# Redesigning an antibody Fv against a Rap1a domain protein

The target was a Rap1a immunity protein domain-containing protein from a Betaproteobacteria bacterium.

Target sequence: MLGVTCLALLGLFKDAHAAKSIRFLTAGELQSSLLSESENIRFNGRNYIMGVVDALMLTKASPVCMDEKTEINAITDLIRLQMQQRPDLLRYNAASVVREVMVANFPCV

Starting Fv, numbered sequentially along each chain: VH: QVQLQESGPGLVKPSETLSLTCTVSGYTMKSDDLWNWIRQPFGKGLEWMGYIDYDGDAYFNPSLKNRVTISRDTSKNQFSLKLSSVTAADTAVYYCARGTFMGGMDYWGQGTTVTVSS VL: DIQMTQSPSSLSASVGDRVTITCRASQDIYNALNWYQQKPGKAPKLLIYYTSNLESGVPSRFSGSGSGTDYTFTISSLQPEDIATYFCQQYKTDVRTFGGGTKLEIK

Backbone model:
């Protein structure tokens, strides 16, 4: 009985684990940090965006082509605005949303 | 090379359920992909039916609500469409397509014709 | 949902002509608009995403512009292989909406 029950439960846990992707931060959590009354929390959100953008620019065939004069505050403001205009994005992984916003606004010719 | 292929019965009787599967090859479904179904009656325009995201959350054209179900099986790299209570008006070419949140639908299947007839 | 009004519904032009197709959204879509080409018997092909970005491999004679509710697709010099139906598509919300299409023919 216990052995059979354990196998059945493992099957149920296997199905449950396949239901969701693994992610550390949602776009909604990023938005909350960018809108926080705490300067430290806002800084964490900005640094998250910088990390994602830096990683995108390190890719040999990067899909993002920015003018070298583009400033991080302009990027941060763009991402915040796009999330406000598109609340449907808030449930998705923050890094994916940042990447997609960057690709859409800074395409390579 | 990414390829999408629709499969399913080409003939469906009125009032029954239309069921199609899209098989994705040359590409593993990723968390930022949106998996779409689009249909086109002969000589008419394109109608977006819905999409399913990687997490299994689906969104539908309001004109088709209560009739459309979209599901996916990431272990088989597939996603599926069911359209209930079909009529002759549902006769169309059905396409599956990959898209993203901010981009267009960049890969499409070749399309499969479904005819609703007795 | 957001309605897309595409015009004209059909268009006849000569090789070398400048061709312009427009789409109007029922509300501001903040540049969330794509353009597709569909040749007879084929699936649609993405040409332009996010209003003005050319998809890889798309010839430079194709362009897109616009903002707010009004968007324009242009072929600068029509070629014989451009015979197709063209569709705009908005994605401002979860619900996607195509324009009615523009059938382009060569005179």
């Amino acid at each position: 009985m216990l052995g059979v029950t354990c196998l059945a439960l493992l099957g149920l846990f296997k199905d449950a684990h396949a239901a969701k992707s693994i992610r550390f931060l949602t776009a909604g959590e990023l938005q909350s940090s960018l809108l926080s009354e705490s300067e430290n929390i806002r800084f964490n959100g900005r640094n998250y965006i910088m990390g994602v953008v830096d990683a995108l620019m390190l890719t040999k065939a990067s899909p993002v082509c920015m003018d070298e004069k583009t400033e991080i505050n302009a990027i941060t403001d763009l991402i915040r605005l796009q999330m406000q205009q598109r609340p449907d994005l808030l449930r998705y992984n923050a890094a994916s949303v940042v990447r997609e916003v960057m690709v859409a606004n800074f395409p390579c010719v | 090379q990414v390829q999408l292929q629709e499969s399913g019965p080409g003939l469906v009787k009125p009032s029954e359920t239309l069921s199609l599967t899209c098989t994705v090859s040359g590409y593993t479904m990723k968390s930022d992909d949106l998996w779409n179904w689009i249909r086109q009656p002969f000589g008419k325009g394109l109608e977006w039916m819905g999409y399913i995201d990687y997490d299994g959350d689906a969104y539908f054209n309001p004109s088709l609500k209560n009739r459309v179900t979209i599901s996916r099986d990431t272990s088989k790299n597939q996603f599926s469409l069911k359209l209930s209570s079909v009529t002759a008006a549902d006769t169309a070419v059905y396409y599956c397509a990959r898209g993203t949140f901010m981009g267009g639908m960049d890969y499409w299947g070749q399309g499969t014709t479904v005819t609703v007839s007795s | 949902d957001i309605q897309m009004t595409q015009s004209p519904s059909s268009l006849s032009a000569s090789v070398g002509d400048r061709v312009t197709i427009t789409c109007r959204a029922s509300q501001d879509i903040y540049n969330a608009l794509n353009w597709y080409q569909q040749k007879p018997g084929k699936a649609p092909k993405l040409l332009i995403y996010y209003t003005s970005n050319l998809e890889s491999g798309v010839p430079s004679r194709f362009s897109g512009s616009g903002s707010g509710t009004d968007y324009t697709f242009t072929i600068s010099s029509l070629q014989p292989e451009d015979i197709a139906t063209y569709f705009c598509q908005q994605y401002k919300t979860d619900v996607r909406t195509f324009g009615g299409g523009t059938k382009l023919e060569i005179k």

Every structure and binding effect I describe was predicted by computation, and none was measured.

## Round 1: VL p.Tyr50Leu

I'd call VL p.Tyr50Leu, in CDR-L2, a heavy loser for predicted binding. The tyrosine had hydrogen-bonded to target Gln82 and rested against target Ala104. With leucine, the complex could not be modelled reliably, so I can only infer that the ring's reach or its hydroxyl mattered. The starting design remained the incumbent.

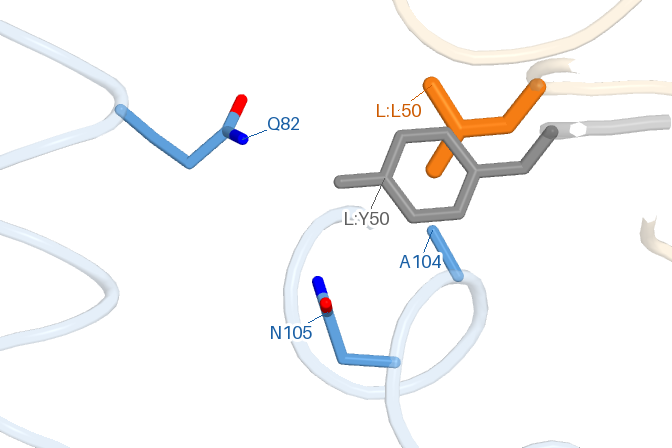
VL p.Tyr50Leu, with the old side chain gray, the new one orange, and target Gln82, Ala104 and Asn105 blue. Only one of the repeated predictions is pictured each time, with dashes for its possible hydrogen bonds; the text goes by what most predictions agree on, which may be fewer bonds.

## Round 2: VH p.Phe101Leu

Following VH p.Phe101Leu, in CDR-H3, the complex was predicted to be more stable, and this design became the incumbent. Leucine kept the backbone hydrogen bond to target Arg86 and the contacts with target Tyr92, Ser96 and Glu100, but gave up Leu89 and Val97. Next door, VH Met102 gained a backbone hydrogen bond to target Glu100, while VH Thr100 lost its hold on that residue. Perhaps the smaller hydrophobic side chain let the loop settle better.

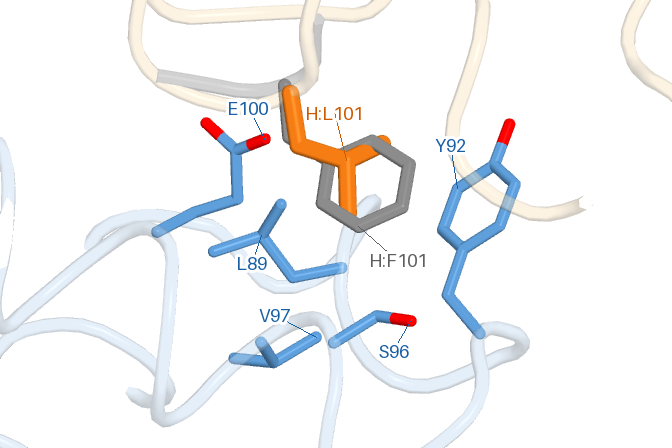
VH p.Phe101Leu among target Leu89, Tyr92, Ser96, Val97 and Glu100.

## Round 3: VH p.Met102Ile and VL p.Lys92Arg

In terms of predicted binding, VH p.Met102Ile with VL p.Lys92Arg was a step backward from the incumbent. Isoleucine kept methionine's contacts with target Glu100 and Val101 but lost Ala104. The arginine, in CDR-L3, added a hydrogen bond to the backbone of target Gln85. Isoleucine's shorter reach may have outweighed that gain, though neither replacement was tested alone.

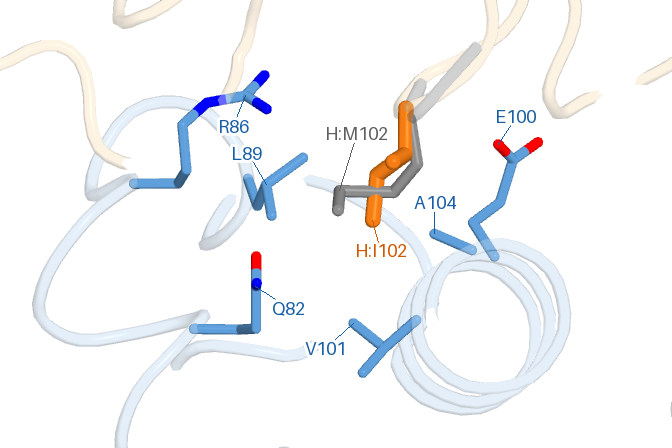
VH p.Met102Ile near target Glu100, Val101 and Ala104.

## Round 4: VH p.Leu101Tyr

I'd call VH p.Leu101Tyr a loser for computed binding, by a wide margin. Leucine had nestled against target Tyr92, Ser96 and Glu100, whereas tyrosine gave no trustworthy arrangement. Since phenylalanine had fitted here, I suspect the added hydroxyl was hard to accommodate.

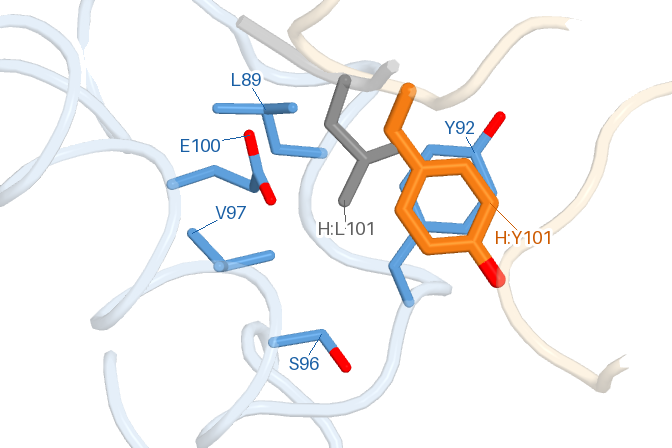
VH p.Leu101Tyr beside target Tyr92, Ser96 and Glu100.

## Round 5: VH p.Thr100Gly and VL p.Asn53Gln

Following VH p.Thr100Gly and VL p.Asn53Gln, the modelled complex was far less stable, and its geometry was uncertain. The threonine had only grazed target Glu100, while the asparagine, in CDR-L2, had hydrogen-bonded to the target's Ala104 backbone and touched its Pro107. Glycine may have loosened CDR-H3, or the longer glutamine may have misplaced its amide; I can't separate the two.

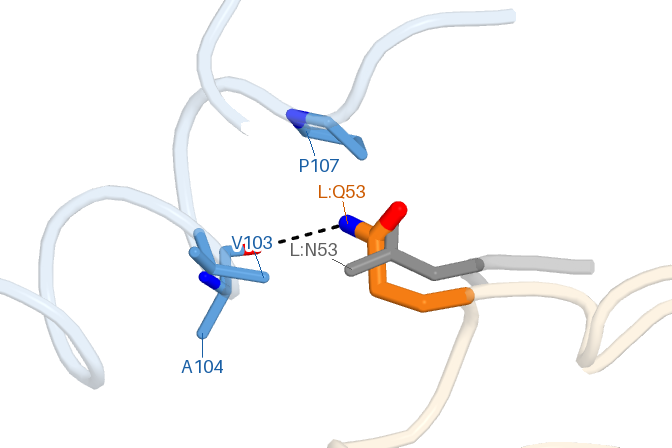
VL p.Asn53Gln near target Val103, Ala104 and Pro107.

## Round 6: VL p.Tyr91Asp

For predicted binding, VL p.Tyr91Asp, in CDR-L3, was neither a gain nor a loss, so the incumbent stayed. The backbone hydrogen bond to target Arg86 survived, but the ring's packing against that arginine disappeared. New contacts from VH to target Lys20 and Ser21 may have offset this and some losses in CDR-H3.

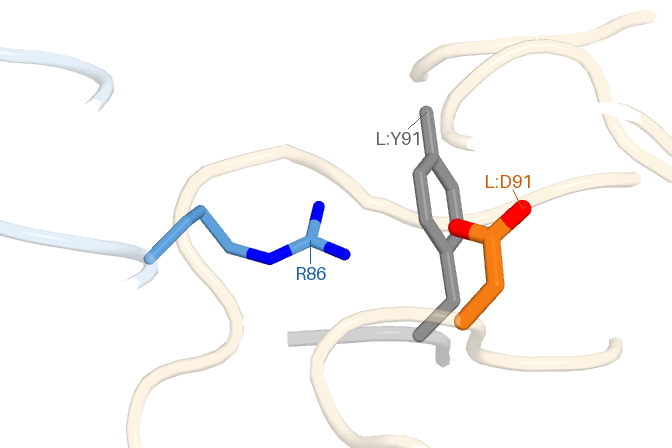
VL p.Tyr91Asp beside target Arg86.

## Round 7: VH p.Asp53Leu

I'd call VH p.Asp53Leu, in CDR-H2, a big loser for predicted binding. Leucine still touched target Tyr92 but could not reproduce aspartate's hydrogen bond to it. Hydrogen bonds from VH Tyr51 to target Arg91 and from the VH Leu101 backbone to target Arg86 also vanished, suggesting that the extra bulk disturbed the wider fit.

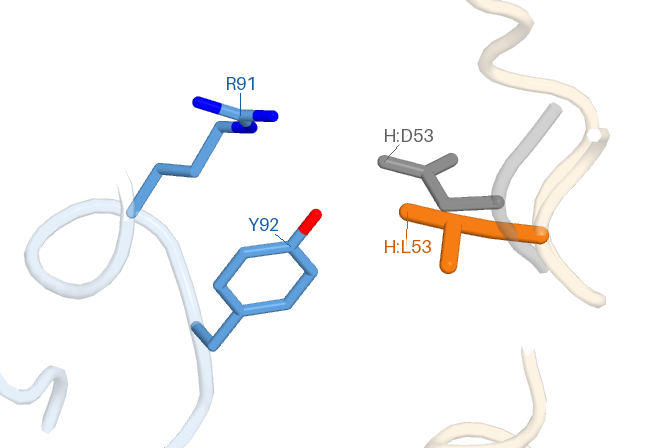
VH p.Asp53Leu beside target Arg91 and Tyr92.

## Round 8: VL p.Tyr49Leu

Following the framework replacement VL p.Tyr49Leu, the complex was computed to be much less stable. Tyrosine had merely brushed target Val103 and Pro107. Leucine met target Ala104 instead, and VH Met102 lost its backbone hydrogen bond to target Glu100. The ring may have been supporting CDR-H3.

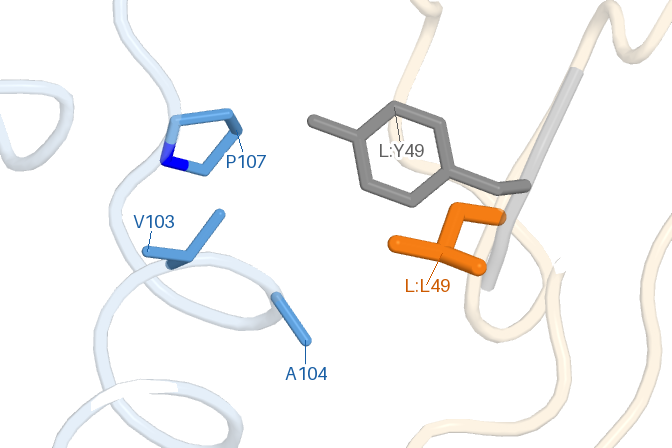
VL p.Tyr49Leu near target Val103, Ala104 and Pro107.

## Round 9: VH p.Leu101Arg

In terms of expected binding, VH p.Leu101Arg was a long step backward from the incumbent. No dependable structure emerged. Although acidic target Glu100 was nearby, a long, charged side chain probably suited leucine's niche beside target Tyr92 poorly, and target Arg86 could have repelled it.

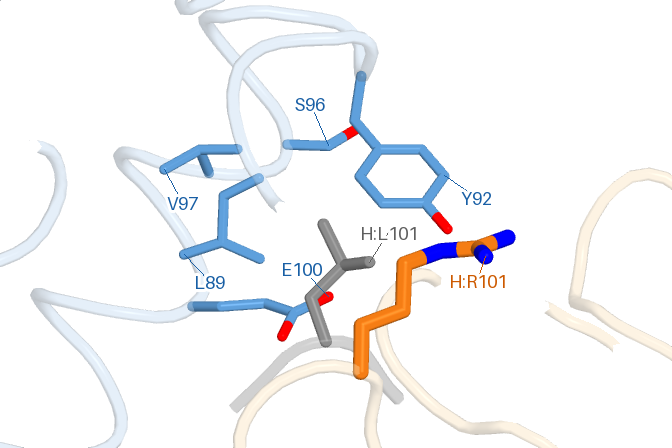
VH p.Leu101Arg among target Leu89, Tyr92 and Glu100.

## Round 10: VH p.Leu101Ser

I'd call VH p.Leu101Ser a severe loser for predicted binding. Again, the Fv could not be placed with confidence. Small, polar serine presumably could not fill the space that leucine had occupied against target Tyr92, Ser96 and Glu100, so shrinking this side chain seemed to help only up to a point.

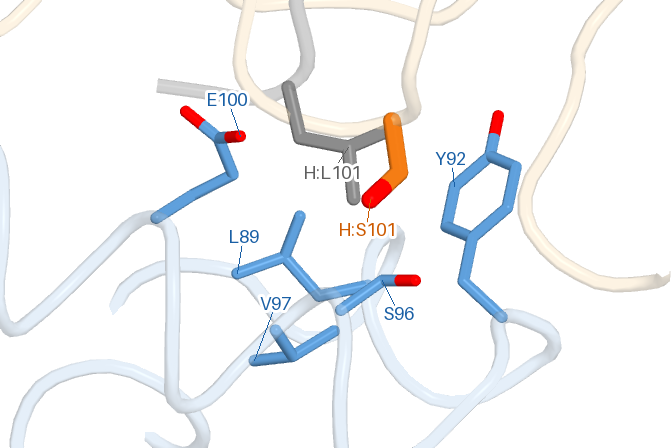
VH p.Leu101Ser near target Tyr92, Ser96 and Glu100.

## Round 11: VH p.Gly103Ile

Following VH p.Gly103Ile, in CDR-H3, the modelled complex was more stable, and the replacement joined the incumbent. Glycine had skimmed target Glu100; isoleucine also reached target Val103, though only lightly. Farther away, VH Tyr54 gained contacts with target Ala19 and Lys20, and the VH Asp55 backbone hydrogen-bonded to that lysine. A branched residue may have stiffened the loop while offering some hydrophobic surface.

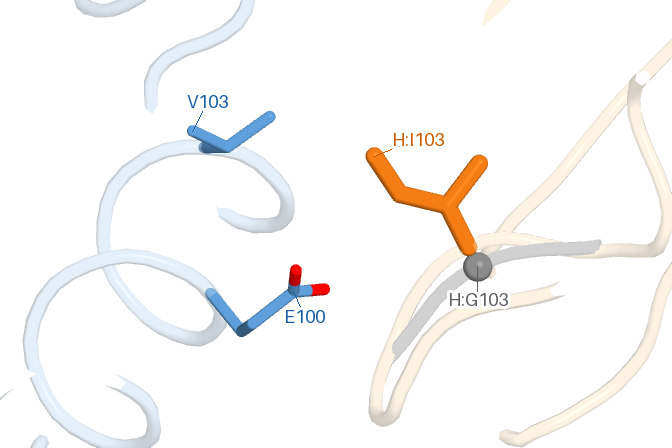
VH p.Gly103Ile beside target Glu100 and Val103.

## Round 12: VH p.Asp55Gln and VL p.Asp94Gln

In terms of computed binding, VH p.Asp55Gln with VL p.Asp94Gln was a step down from the incumbent. VH Asp55 had held target Lys20 and Ser21 and formed a salt bridge with target Arg23; its glutamine bonded to target Arg91 instead. VL Gln94 lay against target Asp88 without aspartate's repulsion, but lost the salt bridge to target Arg91. VH Asp53 and Asp57 took up that arginine, apparently without making good the combined losses.

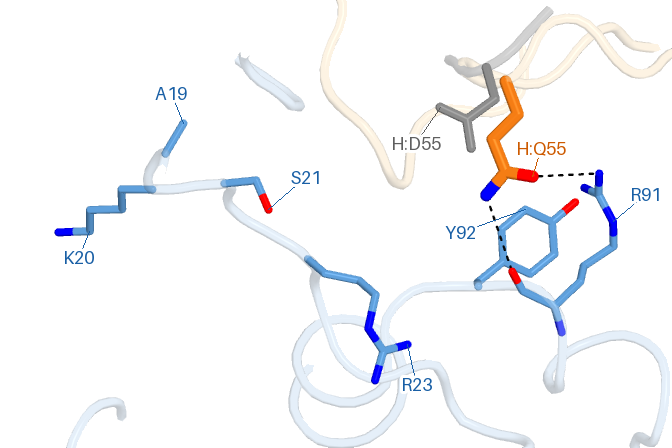
VH p.Asp55Gln with target Lys20, Ser21, Arg23 and Arg91.

## Round 13: VH p.Asp53Pro

I'd call VH p.Asp53Pro about neutral for predicted binding, and the incumbent stood. Proline kept the packing against target Tyr92 without the hydrogen bond, and VH Tyr54 lost contact with target Ala19, Lys20 and Ser21. That bond therefore looked dispensable, pointing to shape as leucine's likelier problem here.

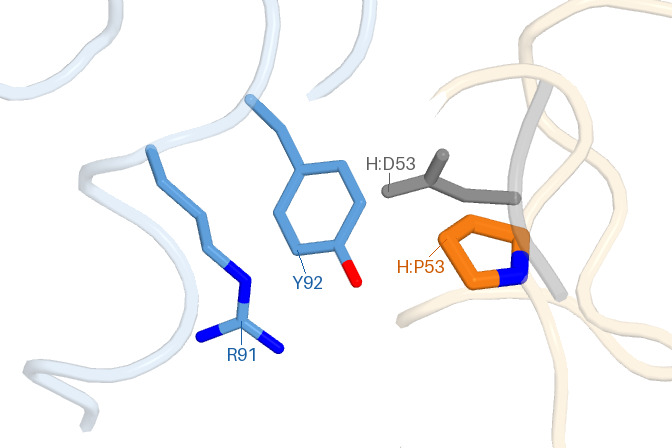
VH p.Asp53Pro beside target Arg91 and Tyr92.

## Round 14: VL p.Lys92Ser

Following VL p.Lys92Ser, the complex was predicted to be more stable, giving a new incumbent. Both residues hydrogen-bonded to target Arg86 through the backbone, and VH Leu101 actually lost its bond to that arginine, so the contacts did not explain the gain. Removing a positive charge near target Arg86 may have helped.

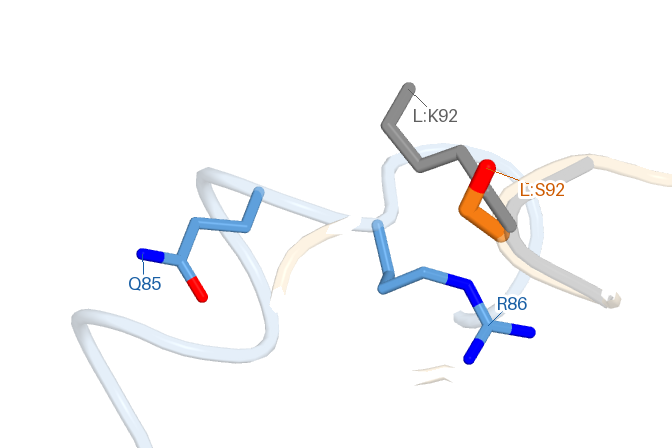
VL p.Lys92Ser near target Gln85 and Arg86.

## Round 15: VH p.Asp32Tyr and VL p.Ala32Asn

In terms of predicted binding, VH p.Asp32Tyr with VL p.Ala32Asn improved on the incumbent, and both were carried forward. In CDR-H1, tyrosine gave up a contact with target Ser96 and a salt bridge with target Arg99, but removed a negative charge beside target Glu100 and lay against both charged residues. In CDR-L1, asparagine turned alanine's faint touch on target Arg86 into packing and a hydrogen bond. VH Ser31 also bonded to target Ser96, and VH Leu101 regained its bond to target Arg86. I can't credit either replacement alone.

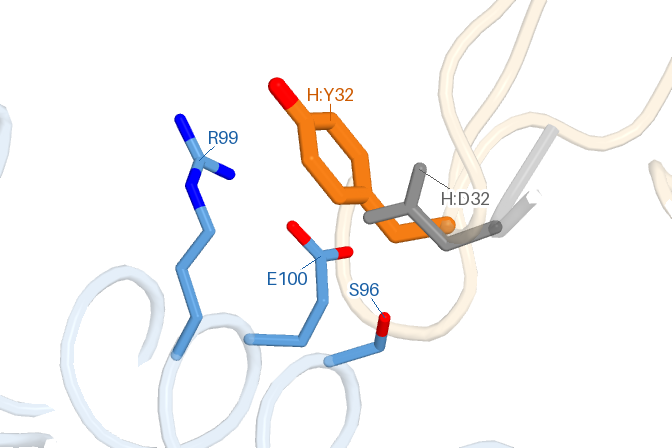
VH p.Asp32Tyr beside target Ser96, Arg99 and Glu100.

## Round 16: VL p.Tyr49Val

I'd call VL p.Tyr49Val a major loser for modelled binding. Tyrosine's light touch on target Val103 and Pro107 gave way to no lasting contact, and distant VH Tyr54 and Asp55 lost interactions around target Lys20 and Ser21. As with leucine, I infer that an aliphatic side chain could not replace the ring's structural support.

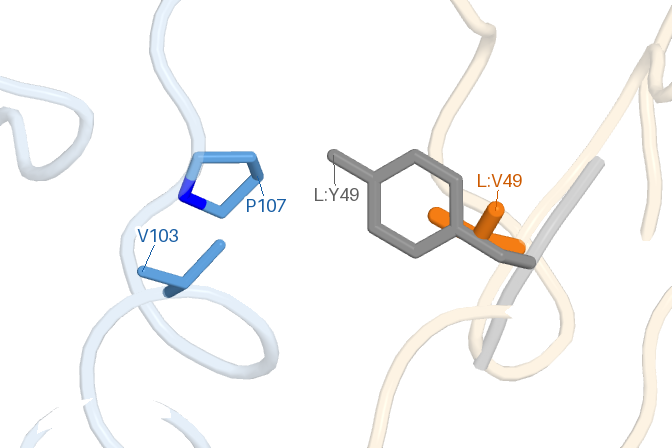
VL p.Tyr49Val near target Val103 and Pro107.

## The final design and what the target wanted

The best design came from round 15 and was predicted to bind far better than the start. It carried VH p.Asp32Tyr, p.Phe101Leu and p.Gly103Ile, with VL p.Ala32Asn and p.Lys92Ser.

Final sequence: VH: QVQLQESGPGLVKPSETLSLTCTVSGYTMKSYDLWNWIRQPFGKGLEWMGYIDYDGDAYFNPSLKNRVTISRDTSKNQFSLKLSSVTAADTAVYYCARGTLMIGMDYWGQGTTVTVSS VL: DIQMTQSPSSLSASVGDRVTITCRASQDIYNNLNWYQQKPGKAPKLLIYYTSNLESGVPSRFSGSGSGTDYTFTISSLQPEDIATYFCQQYSTDVRTFGGGTKLEIK

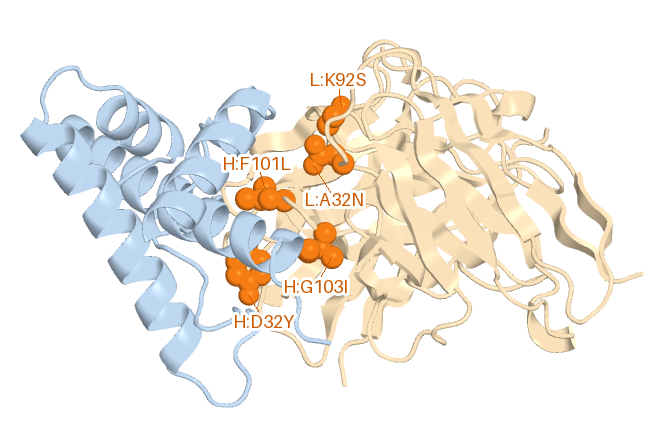
The whole final complex, with the target pale blue, the binder pale orange and the changed side chains as orange spheres.

The predictions favored a hydrophobic CDR-H3, with VH Leu101, Met102 and Ile103 covering target Leu89, Tyr92, Glu100, Val103 and Ala104 while the loop's backbone supplied hydrogen bonds. Around target Arg86 they favored small, neutral, polar residues: VL Ser92 and Asn32, the latter tested only alongside the aromatic VH Tyr32.

They also favored keeping the tyrosines at VL 49 and 50 and, on evidence from paired replacements, VL Asn53 and the aspartates at VH 55 and VL 94. VH Tyr51 and Tyr59 hydrogen-bonded to target Arg91 but were never varied.

On these predictions, I'd avoid polar or charged side chains at VH 101, leucine at VH 53, and aliphatic substitutes for those VL tyrosines, even where the ring hardly met the target.